User: The target is a DUF4258 domain-containing protein from an unclassified Hyphomicrobium.

Target sequence: MEQTTFKAICELIAQRKVRVSAHAFARCSKRGILTTEVIFGAAVGSPIEDYPDYHVGPAVLVLQYDGTNLPIHALWGLEKGTTEPAVLVTVYRPDRDEWTPDFRTRRR

Starting binder: PLALFYARIYPLMRYLARRKLRRMARNPKAAKPVFPDFGGFPGASPEDRKPEGWQPVYFTLDEIEEVERIAAQ

Backbone model:
């Protein structure tokens, strides 16, 4: 299994080469999630879906948990044709009706 | 107290985001959207869909850290 996008994202975060979409920041703010916690927690998170061929650039969905141990899905990407920065595209709490209890697999 | 602080600064953050978006729209290279619609992404809610014509606005890590540092005081 190749996790090239996820590894690149983690490397860029370590170098502080990060951009956060206004959308992702607003969702974090509304939900009481610290955006910095999402960013710096990504490296210990779990890449659960990979989108290497998405039309605007490769992306990866990362599962992690916030400081209150609640699940978070964070979508990270790289703009097509670039090697930096890592872009935090959106953040949401996974819906139990759409995901298995471990939040790693979609329900049918 | 943190939730109240975010409620008070949210309108300013939205204003700054809109201003950056308007600047990007006037620059032809900057007008091309990056990740314009992940609303079809599984797990996305209706709020994740972008309005037609929406342009992405980004914050740097330094900007995010500054806002959250202030909020933690």
């Amino acid at each position: 299994m190749e996790q090239t996008t996820f590894k690149a994202i983690c490397e860029l975060i370590a170098q502080r080469k990060v951009r956060v979409s206004a959308h992702a920041f607003a969702r974090c703010s509304k939900r009481g999630i610290l955006t910095t916690e999402v960013i710096f927690g990504a490296a210990v998170g779990s890449p659960i879906e990979d989108y290497p061929d998405y039309h605007v650039g490769p992306a990866v969905l990362v599962l992690q948990y916030d400081g209150t141990n609640l699940p978070i899905h964070a979508l990270w990407g790289l703009e097509k044709g670039t090697t930096e920065p890592a872009v935090l595209v959106t953040v949401y709490r996974p819906d139990r009706d759409e995901w298995t209890p471990d939040f790693r697999t979609r329900r049918r | 107290p943190l939730a109240l602080f975010y409620a008070r600064i949210y309108p300013l953050m939205r204003y700054l985001a809109r201003r950056k978006l308007r600047r990007m729209a006037r620059n032809p290279k900057a007008a091309k959207p990056v990740f314009p619609d992940f609303g079809g992404f599984p797990g996305a809610s209706p709020e994740d869909r972008k309005p037609e014509g929406w342009q992405p606005v980004y914050f740097t890590l330094d900007e995010i850290e500054e806002v959250e540092r202030i909020a933690a005081q």

Model: All structures and outcomes here are computed predictions, unconfirmed by experiment.

User: With M13L/I64K, would the binder hold the target more firmly?

Model: No, far less firmly, by prediction. Binder I64, in the second helix, rests against target V20, F25 and T35, while first-helix M13 only grazes F25. The candidate cannot be placed reliably, perhaps because lysine brings charge into a largely nonpolar patch.

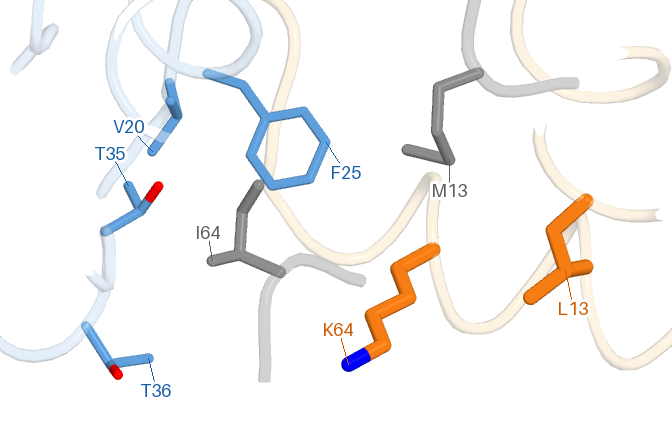
M13L/I64K laid onto the earlier pose near target V20, F25 and T35, with old side chains gray, new ones orange and target residues blue. In every panel, a dashed line is a polar contact in that particular model; the text goes by what most predictions agree on, which may be fewer bonds.

User: Does D37E/I64F give the target a stronger partner?

Model: No, a much weaker predicted partner, with no dependable pose. The backbone of binder loop residue D37 hydrogen-bonds to target Y54, which glutamate could also do. That casts suspicion on phenylalanine, nonpolar but possibly too bulky for I64's place.

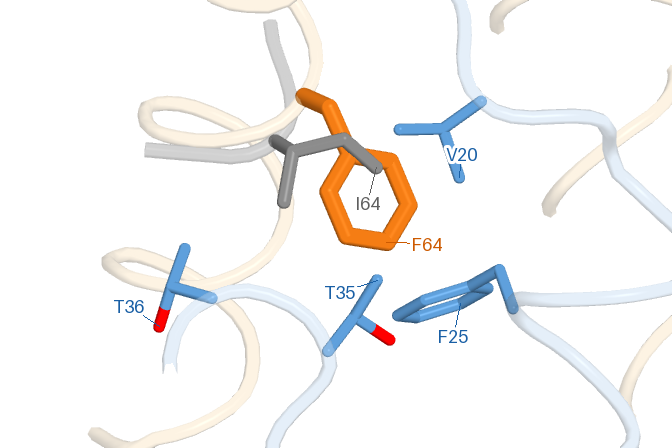
I64F with target V20, F25, T35 and T36.

User: Is binding lost with D62E/I64H?

Model: Yes, predicted binding falls sharply, and the pose is uncertain. Glutamate keeps the charge that second-helix D62 uses to pair with target R16, so histidine's polar ring at 64 seems the likelier problem.

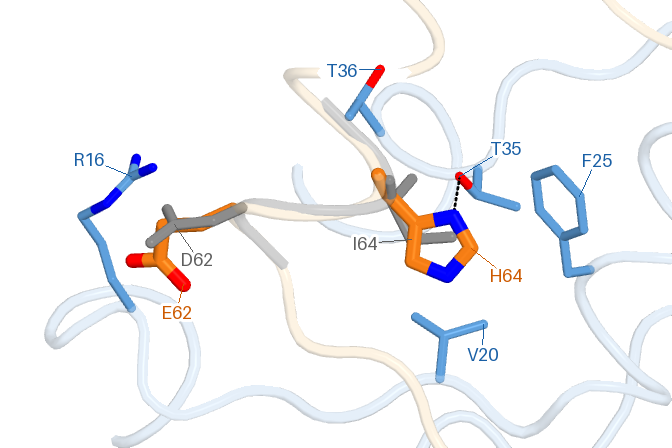
D62E/I64H with target R16, V20, F25 and T35.

User: Would P36F/F59M tighten the hold?

Model: No, the predicted hold loosens. Binder loop residue P36 touches target V56, while strand residue F59 pairs backbones with V20 and leans on A22 and F25. No trustworthy pose emerges; losing either proline's rigidity or the aromatic ring could matter.

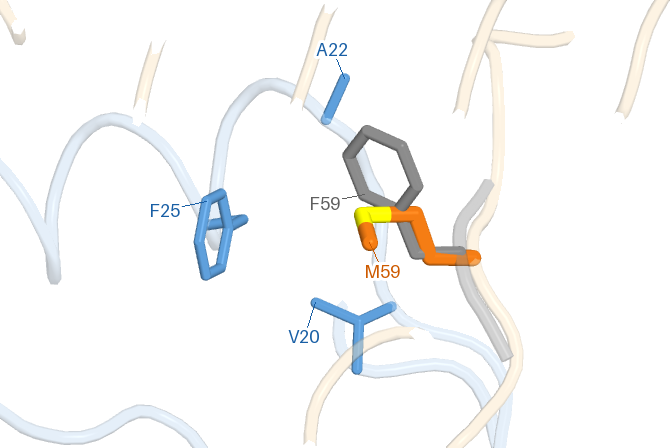
F59M with target V20, A22 and F25.

User: Does F38M/P42Q make a stronger partner?

Model: No, a weaker one is predicted. In the binder's loop, F38 lies against target Y54, L75 and V89, and P42's backbone hydrogen-bonds to R106. Both replacements are more flexible and may unsettle the loop, though the candidate's contacts are too uncertain to tell.

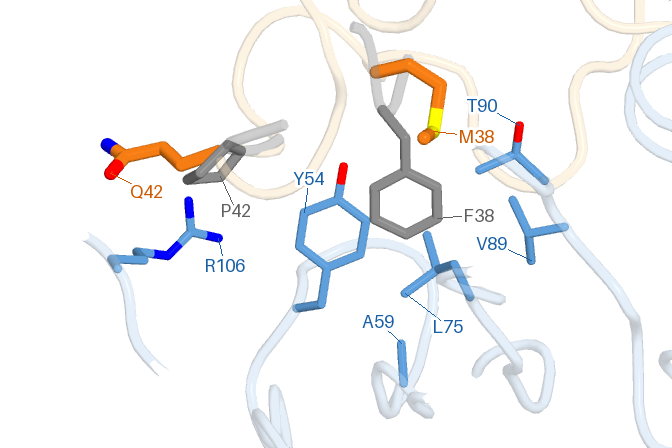
F38M/P42Q with target Y54, L75, V89 and R106.

User: Does binding suffer with D48E/L61D?

Model: Yes, heavily in the model, leaving no reliable pose. Binder loop residue D48 bonds to target H23 and R27, and second-helix L61 nestles against R16, I39 and F40. Glutamate preserves the charge at 48, whereas aspartate at 61 probably suits those greasy neighbors poorly.

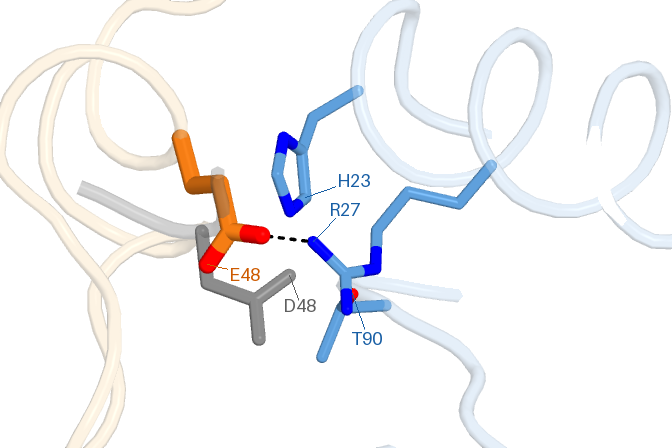
D48E with target H23, R27 and T90.

User: Would V34P/F41L hold on more firmly?

Model: Yes, the predicted hold is firmer, and this becomes the working design. In the binder's loop, P34 only brushes target E79, which valine rested on. L41 keeps target Y51 and L75 but trades L61 for Y54. The pose shifts, bringing the binder's first helix against target F25, A26 and L34, so the gain may reflect overall reseating.

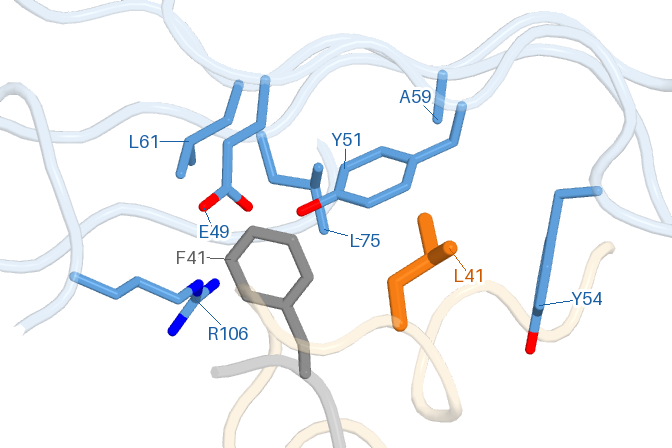
F41L with target Y51, Y54, L61 and L75.

User: Is Y10H/I64L a stronger partner than the working design?

Model: No, it is predicted to be weaker. First-helix Y10 skims target A26, while histidine makes no lasting contact. L64 retains target V20 and F25 but loses T35, and binder F59 and V67 also leave F25. Isoleucine's particular branching may matter here.

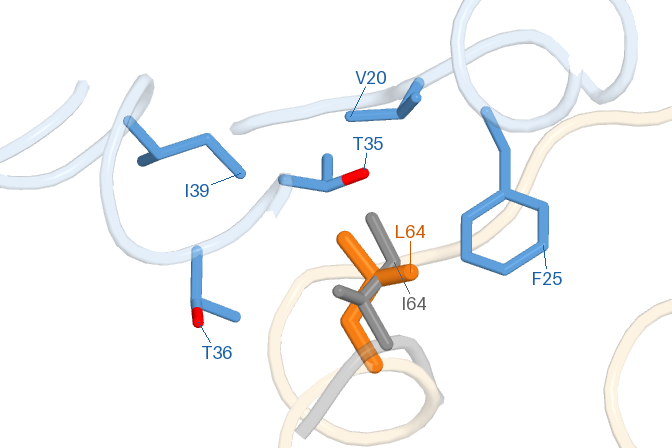
I64L with target V20, F25 and T35.

User: Is binding lost with E47D/L61F?

Model: Yes, modelled binding drops steeply, without a credible pose. Shortening binder loop residue E47 could strain its salt bridge to target R27, and phenylalanine at 61 could crowd target I39 and F40.

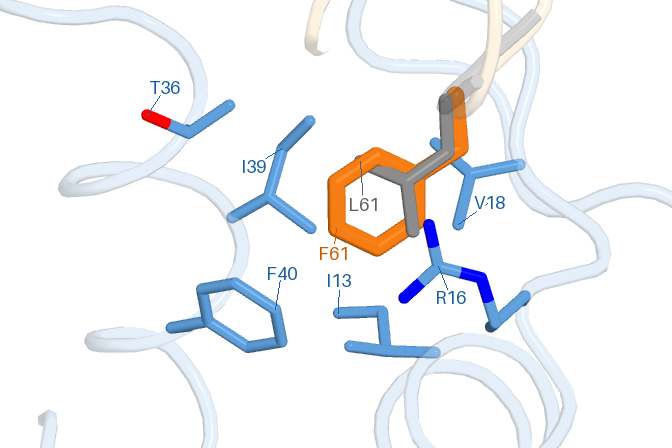
L61F with target R16, I39 and F40.

User: Would K50E/E68K give a firmer grip?

Model: No, the predicted grip is about the same, so neither swap is kept. Binder loop position 50 goes from no stable contact to grazing target H23 and R27. Second-helix K68 still hydrogen-bonds to target T36 but gives up glutamate's bonds to the T35 and T36 backbone. Those may be dispensable, or offset by new contacts from binder Y6.

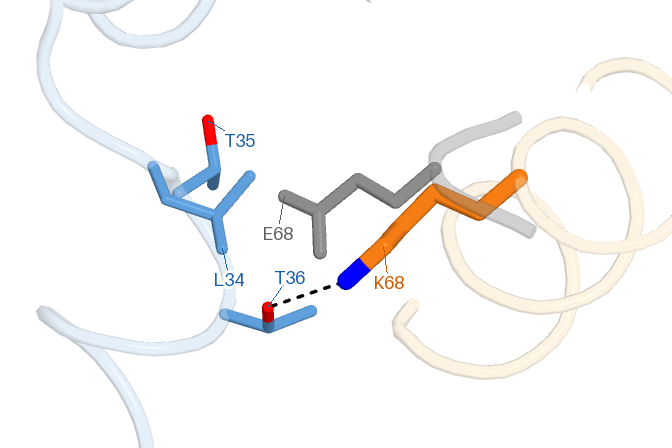
E68K with target L34, T35 and T36.

User: Does F5I/F59W offer a stronger partner?

Model: No, a weaker one, as modelled. First-helix F5 reaches target L34, but isoleucine does not. W59 keeps the backbone pairing with target V20 and the F25 contact, yet loses A22, suggesting the larger ring fits less well.

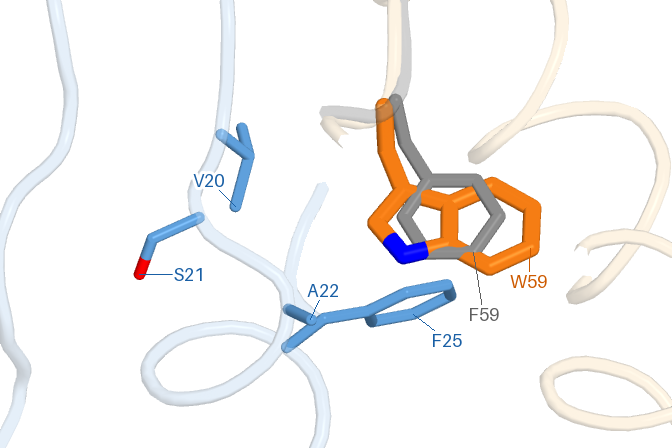
F59W with target V20, A22 and F25.

User: Does binding decline with D37W/F38L?

Model: Yes, it is predicted to decline. Binder W37 settles on target V56, which aspartate hardly reached. But L38 abandons phenylalanine's broad patch, including target Y54, G77 and V89, for H23. The pose shifts and first-helix contacts disappear, which may explain the loss.

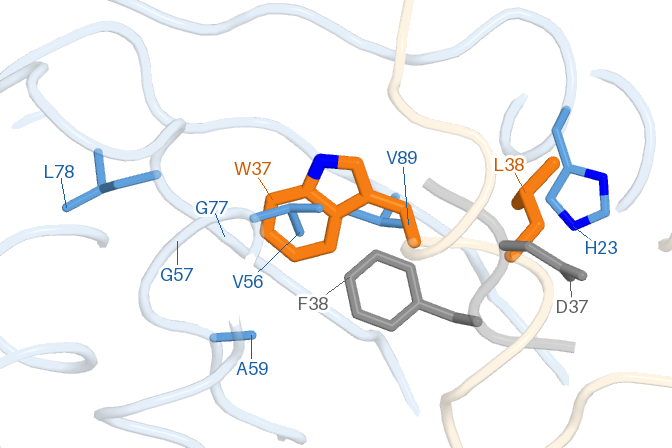
D37W/F38L, with the old binder laid onto the new pose, near target H23, V56, G77 and V89.

User: Would F59I/E65M hold more firmly?

Model: No, far less firmly in the prediction, with no settled pose. Isoleucine removes the ring facing target A22 and F25, and methionine cannot replace second-helix E65's salt bridge to target R16. Either could be costly.

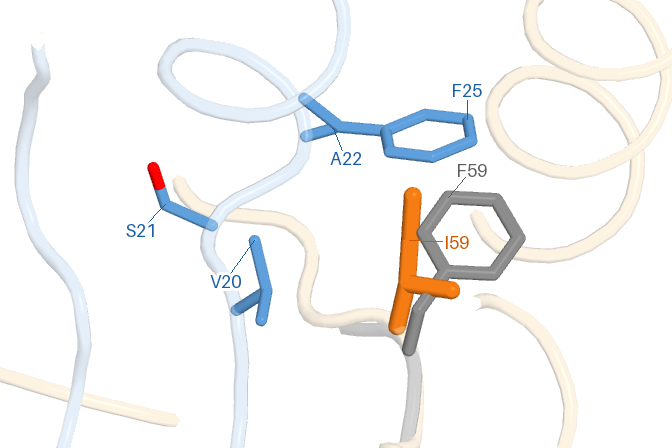
F59I with target V20, A22 and F25.

User: Does F38P/A44L make a stronger partner?

Model: Yes, a much stronger predicted partner, and the new working design. Binder P38 retains only target V89 from phenylalanine's patch. Further along the loop, L44 presses against target L75 and T90, which alanine scarcely reached, and P34 gains R19, P85 and V87. Proline may stiffen the loop while leucine fills spare room, but their contributions cannot be separated.

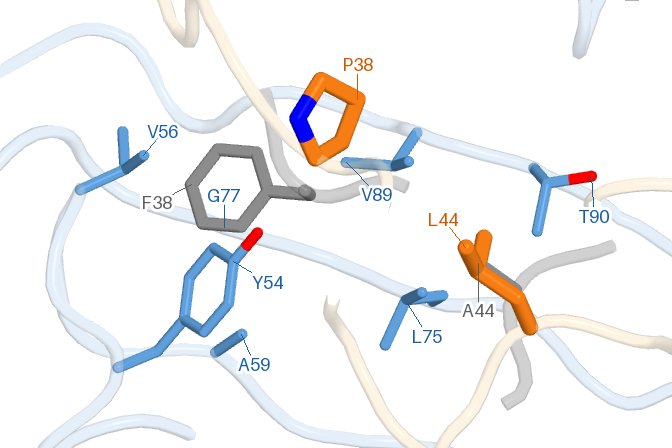
F38P/A44L with target Y54, L75, V89 and T90.

User: Is binding lost with F5L/P42A?

Model: Yes, predicted binding falls greatly, and placement becomes unreliable. Binder F5 contacts target L34, while P42 touches Y51 and bonds to R106 through its backbone. Leucine may fall short, or alanine may leave the loop too flexible.

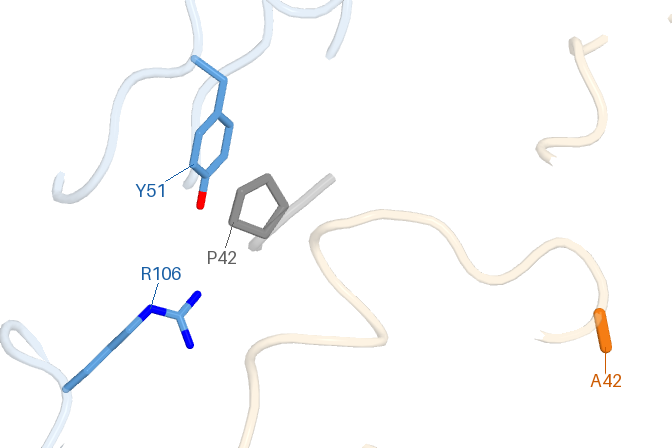
P42A laid onto the earlier pose, with target Y51 and R106.

User: Would P11R/M13Q strengthen the hold?

Model: Yes, the modelled hold is firmer, and both swaps join the working design. Binder position 11 has no steady target contact before or after, and Q13 touches target F25 and A26 just as methionine did. Binder Y6 gains target S29, but the contacts explain little. Removing proline might steady the first helix.

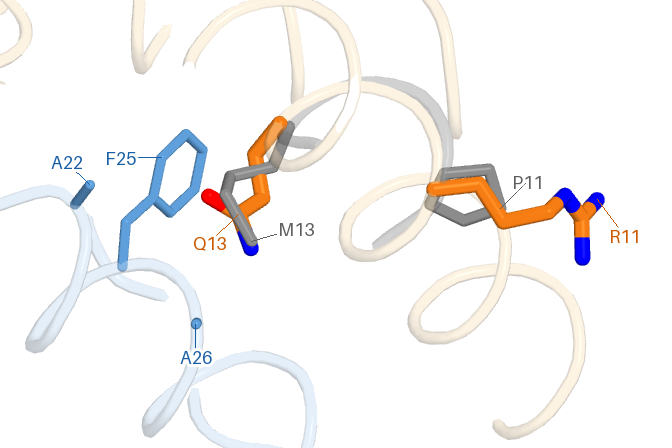
P11R/M13Q with target A22, F25 and A26.

User: Is D48S/F59Y a stronger partner?

Model: No, it is predicted to be far weaker. Binder Y59 preserves phenylalanine's contacts, but S48 loses aspartate's hydrogen bonds to target H23 and T90 and its salt bridge to R27. The pose shifts too. The missing acid is a plausible cause, though tyrosine's hydroxyl may contribute.

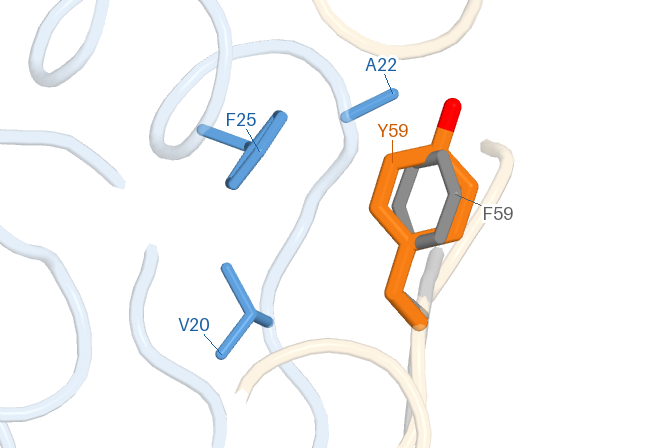
F59Y with target V20, A22 and F25.

User: Which design comes out best overall?

Model: The one carrying P11R/M13Q/V34P/F38P/F41L/A44L, which has a confidently modelled interface and is predicted to bind far better than the start.

Its sequence: PLALFYARIYRLQRYLARRKLRRMARNPKAAKPPFPDPGGLPGLSPEDRKPEGWQPVYFTLDEIEEVERIAAQ

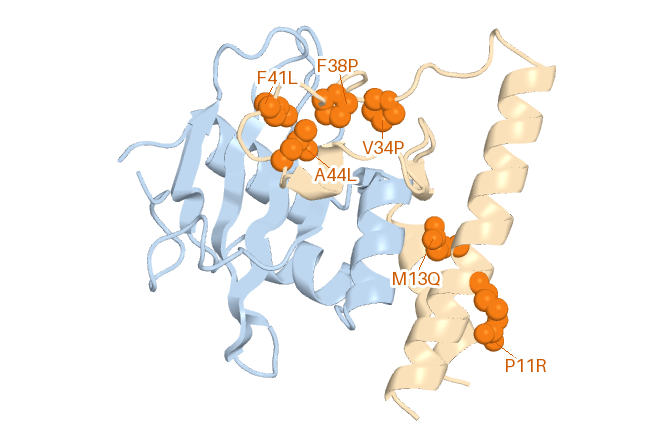
The final complex, target pale blue and binder pale orange, with side chains that differ from the start as orange spheres.

User: What does this target want from a binder?

Model: The predictions favor a binder strand paired with target V20 and A22, with F59 and I64 covering target V20 and F25, and binder L61 beside F40. Every candidate changing these three binder residues fares worse, even with similar side chains, although each carries a second swap.

They also favor a proline-rich binder loop, with P34, P38 and P42, whose nonpolar F35, L41 and L44 cover the target surface around Y54, L75 and V89. The binder's first helix adds F5 against target L34 and appears to prefer having no proline at 11.

Acids suit the target's arginines: binder E47 and D48 face R27, while D62 and E65 face R16. Binder positions 50 and 68 seem more forgiving. The predictions argue against charge or bulky rings at 61 and 64, replacing F59 or P42, and removing those acids.